Mutating an antibody Fv against KhpA

The target is the RNA-binding protein KhpA from Bacillota, possibly just one domain of it: MLELIKFVVGTFADDPDAAEYEVTENGNAVTVKITLPESDMGKVIGRQGKIAKALRTIVRAGGLKENKKYNIEIAERGEKV

The starting Fv: VH: QVQLLESGAVLARPGTSVKISCKASGFSFKYADMHWVKQRPGQGLEWIGGNHLGEGLVMYDPKFQGRVTITADTSTSTVFMELSSLRSEDTAVYYCARLSANEYFYWGQGTLVTVSS VL: DIQMTQSPSSLSASVGDRVTITCKASQDIDFSVSWYQQKPEKAPKSLIYYADTLADGVPSRFSGSGSGTDYTLTISSLQPEDFATYYCLQDETDLYTFGGGTKVEIK

Structure prediction before any mutation:
């Protein structure tokens, strides 16, 4: 699953090597946090968030084959919540 | 930390216009999705429109189209909403909201607009 | 545009009760629903996004579920601080739509 996520993000990002990935598992729940430089946020999220929505749909469906629930978090490098 | 700071309360007369502002900090404004939401006293939330800065696209709910204008100034990280031909039903709190990369809103504190004759 | 029918419009429950709030969309919204909590005279607070994912800092007693047109917010054990009005929002289309809200009162 992580390789698929990296492939999708890397396809849209101008600087795919700057993308950072952090995987956290809790039981069958898997969270993949993707941290991007500011310049790639819009490119990976896409118009109206449509690329990010598509990625969430794909990983949610693919996770069923693994008996896992994948959650995608996207963060901008330096953003505080 | 994400912060949205809205301009102060406004008292306006019917038939006039109001322009309120929302200054953003704690995130990249250049590609932000910035929205406005209306709430009349004792009523629910009502989406007005959104400015998709990365696309240069502004969308409005049809109920507000023609009376509302949403703009932004990227040099000051500020979004604006102007509402014209004010009526009594425009008395409401107007929230500025940023749609995050995870597709949920961060909210401003709200701006009370009071329209009285 | 998409209509969001939220029910009930209000409810009363005791601390510790399980509370369920539903939103029905007029068409399939493919998990593009988020849930918000609003306390009196405060800005709304995000609880759930993409139908079932908790926003940061939200207690685990909140959960979301659903698919297609039918979505649900559940509070597994109601706490005194959960007295509020709750709203769903669809963002599947370019014209966003809030549900009418559900006021939760604690007995």

The site includes helical residues Glu38, Lys53, Arg56, Thr57 and Arg60, a loop carrying Arg47 and Gln48, and strand residues from Lys69 to Ile74, with Glu79 in a loop beyond. Antibody residues are marked HC (heavy chain) or LC (light chain) and numbered sequentially along each chain. Unmarked residues belong to KhpA.

All structures and effects here are computed, by comparing modelled interfaces, and none has been measured. Each mutant is built on and compared with the reference, meaning the best design so far.

1. HC Ser28 to Asp, HC Tyr31 to Ser and LC Thr53 to Ser leave predicted binding essentially unchanged. HC Asp28 swaps a hydrogen bond to Glu38 for a like charge beside it, LC Ser53 loses the hydrogen bond to Arg60, and HC Ser31 gives up a marginal contact. The HC Arg98 salt bridge to Glu79 also goes. New contacts from LC Asp94 to Lys50 and HC Leu57 to Arg47 may compensate. The starting design remains the reference.

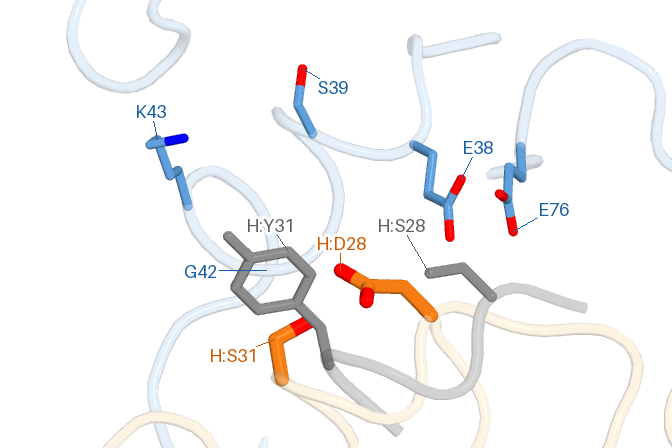
HC Ser28 to Asp and HC Tyr31 to Ser near Glu38 and Ser39, with old side chains gray, new ones orange and target residues blue. These views use one predicted model apiece and draw its polar contacts as dashes; some don't hold up in repeat predictions, and the text doesn't count them.

2. With HC Asn102 to Lys, HC Glu103 to Gly and LC Asp91 to Leu, the Fv is predicted to bind more weakly. No reliable pose emerges, so only the old contacts can guide us. HC Asn102 hydrogen bonds to Arg56 and the Ile74 backbone, HC Glu103 pairs with Lys53 and Arg56, and LC Asp91 pairs with Lys53. Removing acids and adding a lysine probably suits this basic helix poorly. The mutant is dropped.

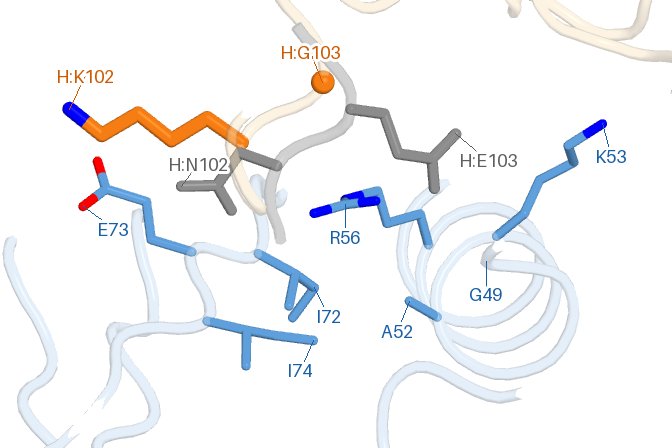
HC Asn102 to Lys and HC Glu103 to Gly, shown with Lys53, Arg56 and Ile74.

3. HC Tyr31 to Gln plus LC Glu92 to Gln is predicted to make little difference. HC position 31 only grazes the Glu38 region before and after, and LC Gln92 loses a faint contact with Lys53. Neither original side chain seems to contribute much here, and the reference stands.

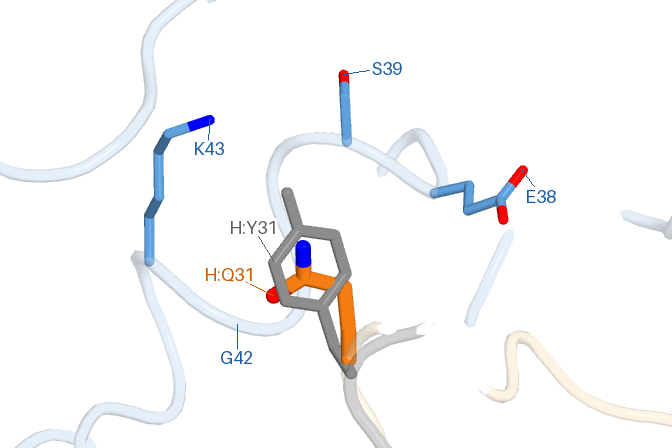
HC Tyr31 to Gln beside Glu38, Ser39 and Gly42.

4. Combining HC Tyr31 to Leu, LC Asp52 to Gln and LC Thr53 to Ser gives about the same predicted binding. LC Gln52 replaces salt bridges to Arg60 and Lys69 with a hydrogen bond and packing at Arg60, while LC Ser53 hydrogen bonds to Asn71 instead of Arg60. HC Leu31 packs against Glu38, and HC Lys30 gains a salt bridge to it, which may offset the lost charge pairing. Nothing is carried forward.

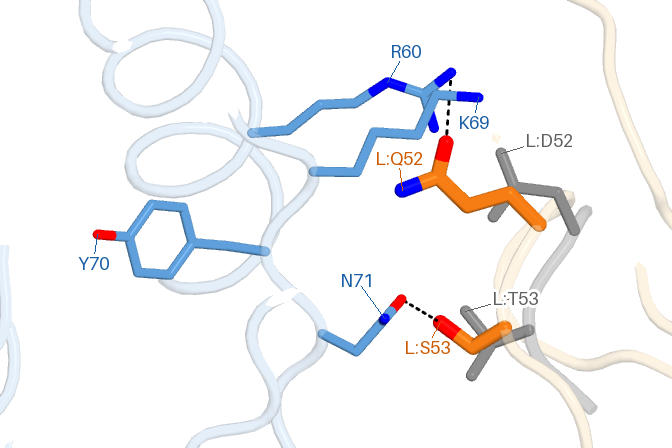
LC Asp52 to Gln and LC Thr53 to Ser, with Arg60, Lys69 and Asn71.

5. The mutant with HC Asp33 to Glu, HC Leu57 to Val, LC Tyr50 to Phe and LC Tyr96 to Trp is predicted to bind more tightly. The longer HC Glu33 reaches the Gln48 backbone and the larger LC Trp96 packs against Gln48, where neither predecessor held a steady contact. HC Val57 rests on Arg47. LC Phe50 trades a hydrogen bond to Thr57 for packing, while staying against Arg56 and Arg60. A closer fit around the Arg47–Gln48 loop is a plausible explanation, though no single mutation can take the credit. This becomes the reference.

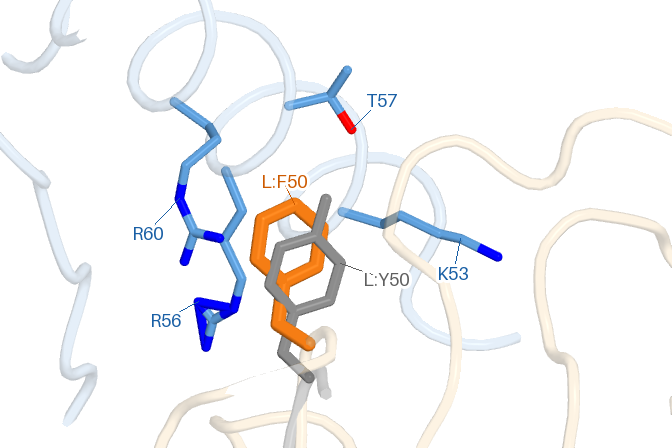
LC Tyr50 to Phe among Arg56, Thr57 and Arg60.

6. HC Tyr31 to Ile, HC His52 to Arg, HC Ala101 to Gly and LC Asp91 to Phe together are expected to hurt. LC Phe91 still touches Lys53 but cannot form the salt bridge, and HC Gly101 loses the packing against Ile45 and Ile74. HC Arg52 finds backbone hydrogen bonds at Gly42 and Gly46, but it puts positive charge near Arg47, which loses its salt bridge to HC Glu55. HC Ile31 shifts from Ser39 toward Met41. The losses apparently outweigh the gains, and the set is discarded.

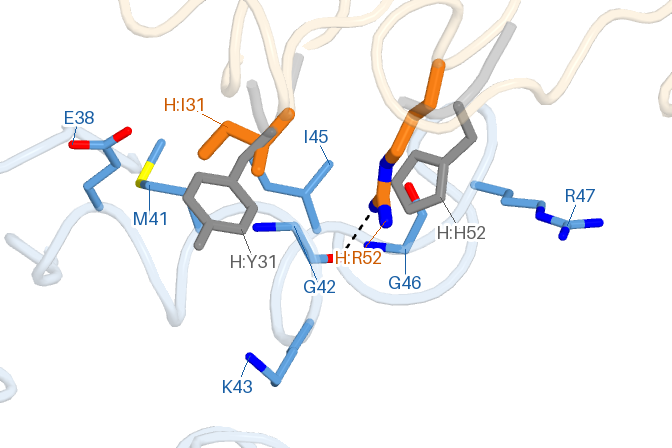
HC His52 to Arg and HC Tyr31 to Ile, with Glu38, Met41, Gly42, Gly46 and Arg47.

7. Predicted binding is sharply reduced by HC Ser28 to Tyr, HC Glu33 to Ala and LC Tyr49 to Asp. HC Tyr28 leaves Glu38 for Met41, and HC Ala33 cannot hydrogen bond to the Gln48 backbone. The framework residue LC Asp49 gains a salt bridge to Arg56, but the whole pose shifts, and Arg47 loses HC His52 and HC Glu55 as partners. A new charge pair evidently need not pay for disruption elsewhere. The reference is kept.

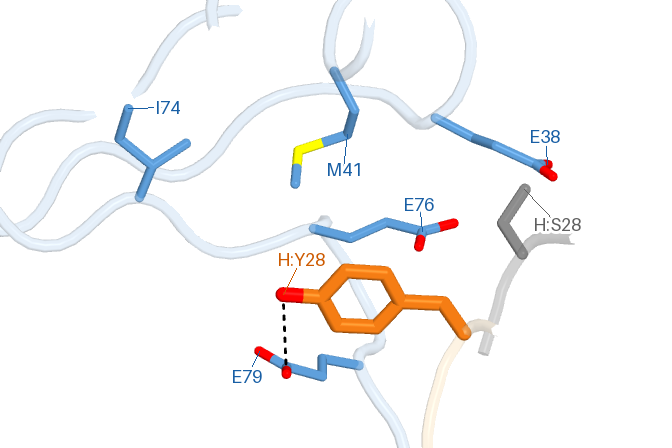
HC Ser28 to Tyr near Glu38 and Met41.

8. LC Asp52 to Gln, LC Glu92 to Asp and LC Asp94 to Glu yield an Fv predicted to bind worse. LC Gln52 offers only a hydrogen bond to Arg60 in place of salt bridges to Arg60 and Lys69. LC Glu94 keeps the backbone hydrogen bond to Gln48 but merely packs against Lys50, so even an acid-for-acid swap can break a salt bridge. LC Asp92 makes no steady contact. Unlike in mutant 4, no new contacts appear elsewhere, which may explain the difference. These mutations are not retained.

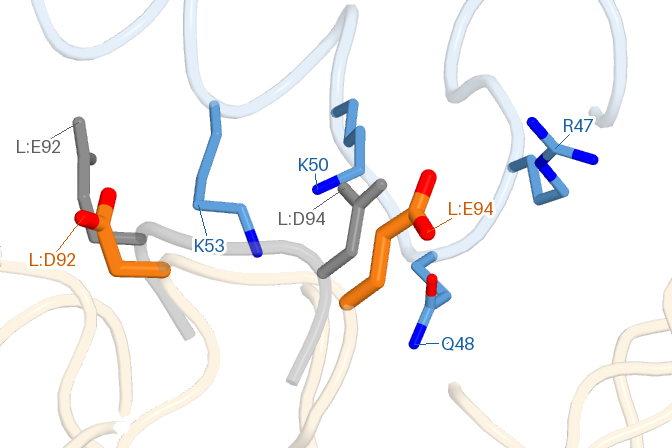
LC Asp94 to Glu and LC Glu92 to Asp, with Gln48, Lys50 and Lys53.

9. HC Met59 to Phe with LC Thr53 to Asn is expected to help. HC Phe59 packs against Gln48 as the methionine does, while LC Asn53 gives up a hydrogen bond to Asn71 and only brushes Arg60, Lys69 and Asn71. The rigid ring may fit the loop better, but the contacts do not really explain the gain. Both mutations enter the reference.

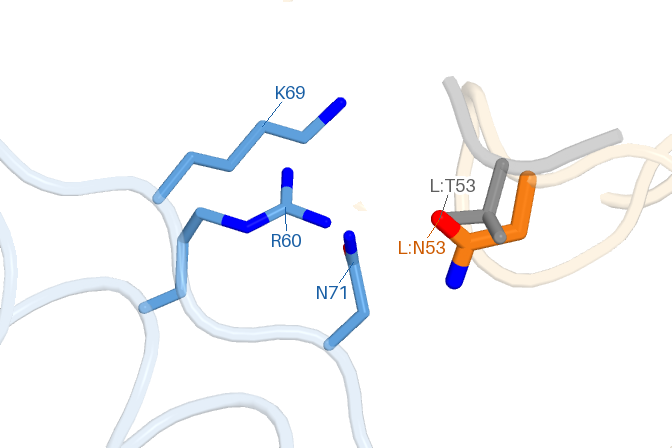
LC Thr53 to Asn beside Arg60, Lys69 and Asn71.

10. For HC Tyr31 to Arg, HC His52 to Asp and HC Asn102 to Lys, predicted binding holds roughly level. HC Asp52 adds a salt bridge to Arg47. Against that, HC Lys102 loses the hydrogen bonds to Arg56 and the Ile74 backbone, HC Arg31 keeps Ser39 but not Glu38, and HC Arg98 parts from Glu79. Gains and losses may cancel. The reference does not change.

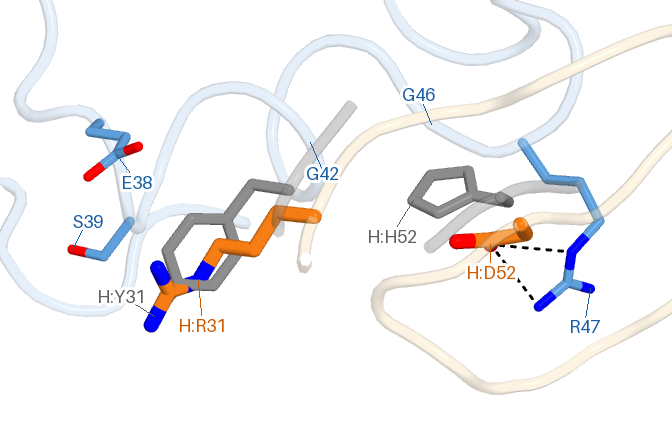
HC Tyr31 to Arg and HC His52 to Asp, with Glu38, Ser39 and Arg47.

11. After HC Lys30 to Thr and HC Arg98 to Ala, the Fv is predicted to bind more weakly. HC position 30 hardly touches Glu38 either way, whereas HC Ala98 loses the salt bridge to Glu79. That bridge also disappears in mutants 1 and 10 without a net penalty, so either it is compensated there or the arginine also supports the CDR-H3 loop. The pair is dropped.

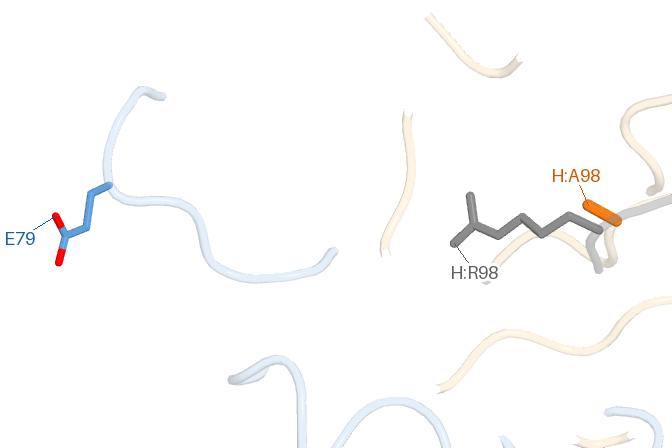
HC Arg98 to Ala opposite Glu79.

12. HC Gly26 to Arg, HC Leu99 to Phe, LC Asp30 to Glu and LC Glu92 to Asn have no clear effect on predicted binding. Apart from HC position 99, these sites only skim the target, before and after. HC Phe99 loosens the leucine's packing against Gln48, perhaps balanced by HC Glu103 regaining a salt bridge to Lys53. None is adopted.

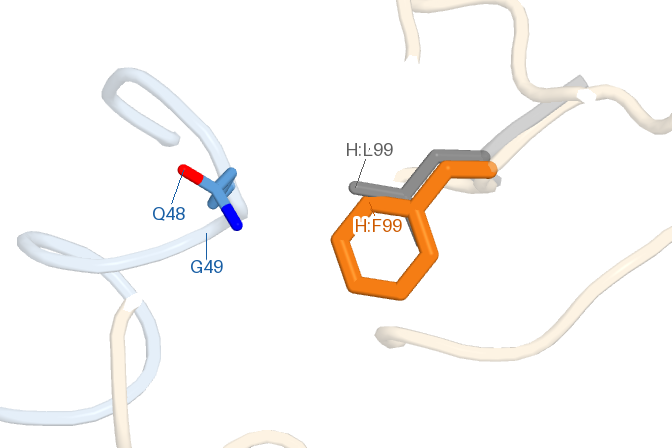
HC Leu99 to Phe next to Gln48 and Gly49.

13. With LC Asp52 to His and LC Glu92 to Asn, predicted binding is reduced. LC His52 hydrogen bonds to Arg60 and Asn71, but the salt bridges to Arg60 and Lys69 are gone, as is the one from HC Glu55 to Arg47. LC Asn92 stays marginal and is tolerated in mutant 12, so the histidine is the likelier cause. The reference stays.

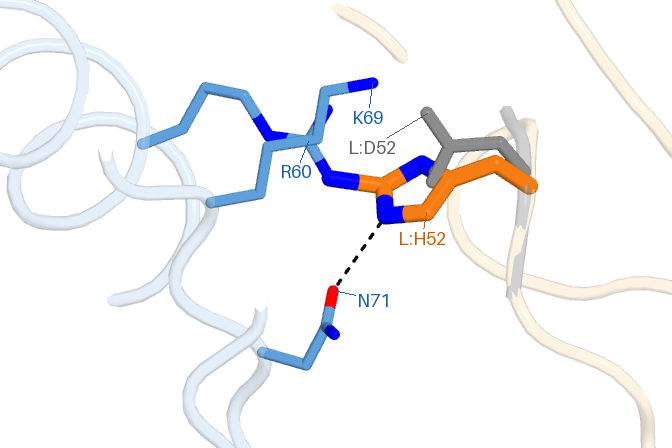
LC Asp52 to His among Arg60, Lys69 and Asn71.

14. HC His52 to Asp, LC Phe31 to Asp and LC Glu92 to Asp give a mutant predicted to bind better. HC Asp52 forms a salt bridge with Arg47, and LC Asp31 turns packing against Arg60 into another salt bridge. LC Asp92 has no steady contact. Matching these arginines with acids probably drives the gain, and unlike in mutant 10, HC Asn102 is still in place. All three mutations are carried forward.

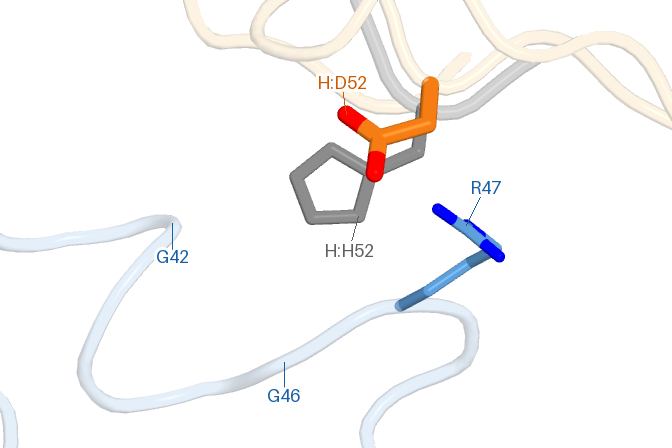
HC His52 to Asp near Gly42, Gly46 and Arg47.

15. The combination of HC Ser28 to Tyr, HC Tyr31 to Thr, HC Ala101 to Ile and LC Ala51 to Val is predicted to bind far worse. HC Ile101 extends its packing from Ile74 to Met41, Ile45 and Ala75. However, HC Tyr28 loses the hydrogen bond to Glu38, HC Thr31 barely reaches the target, and LC Val51 loses a light touch on Arg60. Salt bridges from HC Arg98 to Glu79 and LC Asp31 to Arg60 also break. The extra bulk may keep the Fv from seating well, and the mutant is rejected.

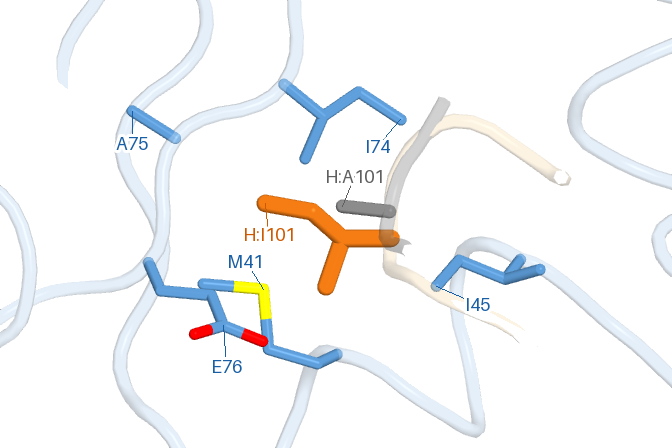
HC Ala101 to Ile with Met41, Ile45, Ile74 and Ala75.

16. HC Ser28 to Gly, HC Leu99 to Phe and LC Tyr49 to Leu are expected to hurt as a set. HC Gly28 exchanges the Glu38 contacts for a backbone hydrogen bond to Glu76. HC Phe99 packs against Gln48 and Gly49, LC Leu49 loses faint contacts with Ile72 and Glu73, and HC Glu103 stops packing against Lys53. Since HC Phe99 is tolerated in mutant 12, the other two mutations are more suspect. The reference is unchanged.

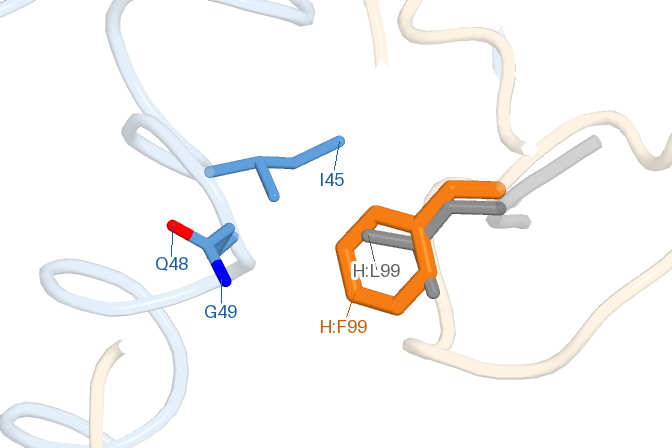
HC Leu99 to Phe with Ile45, Gln48 and Gly49.

The best design is mutant 14, which also carries the mutations of mutants 5 and 9. It is predicted to bind far better than the starting Fv, with a confidently modelled interface: VH: QVQLLESGAVLARPGTSVKISCKASGFSFKYAEMHWVKQRPGQGLEWIGGNDLGEGVVFYDPKFQGRVTITADTSTSTVFMELSSLRSEDTAVYYCARLSANEYFYWGQGTLVTVSS VL: DIQMTQSPSSLSASVGDRVTITCKASQDIDDSVSWYQQKPEKAPKSLIYFADNLADGVPSRFSGSGSGTDYTLTISSLQPEDFATYYCLQDDTDLWTFGGGTKVEIK

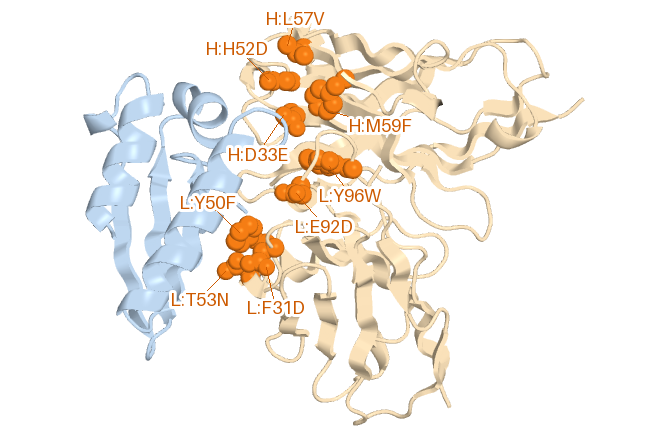
The final complex, with KhpA pale blue, the Fv pale orange and side chains that differ from the start as orange spheres.

The predictions favor acids facing KhpA's basic residues: HC Asp52 and HC Glu55 at Arg47, HC Glu103 at Arg56, LC Asp91 at Lys53, LC Asp94 at Lys50, LC Asp31 and LC Asp52 at Arg60, and the latter also at Lys69. They also favor a close fit around Arg47 and Gln48, with HC Glu33 reaching the backbone and HC Val57, HC Phe59, HC Leu99 and LC Trp96 providing packing. LC Phe50 supplies a ring along Arg56 and Arg60. The best model retains small HC Ser28 at Glu38, HC Ala101 and HC Asn102 at Ile74, and HC Arg98 at Glu79.

HC position 31 and LC position 92 look comparatively tolerant. The changes to avoid are removing the acids at LC positions 52 and 91, truncating HC Arg98, and putting a bulky residue at HC position 28, where tyrosine appears in both of the largest predicted losses. Every mutant combines several mutations, so these individual preferences remain inferences.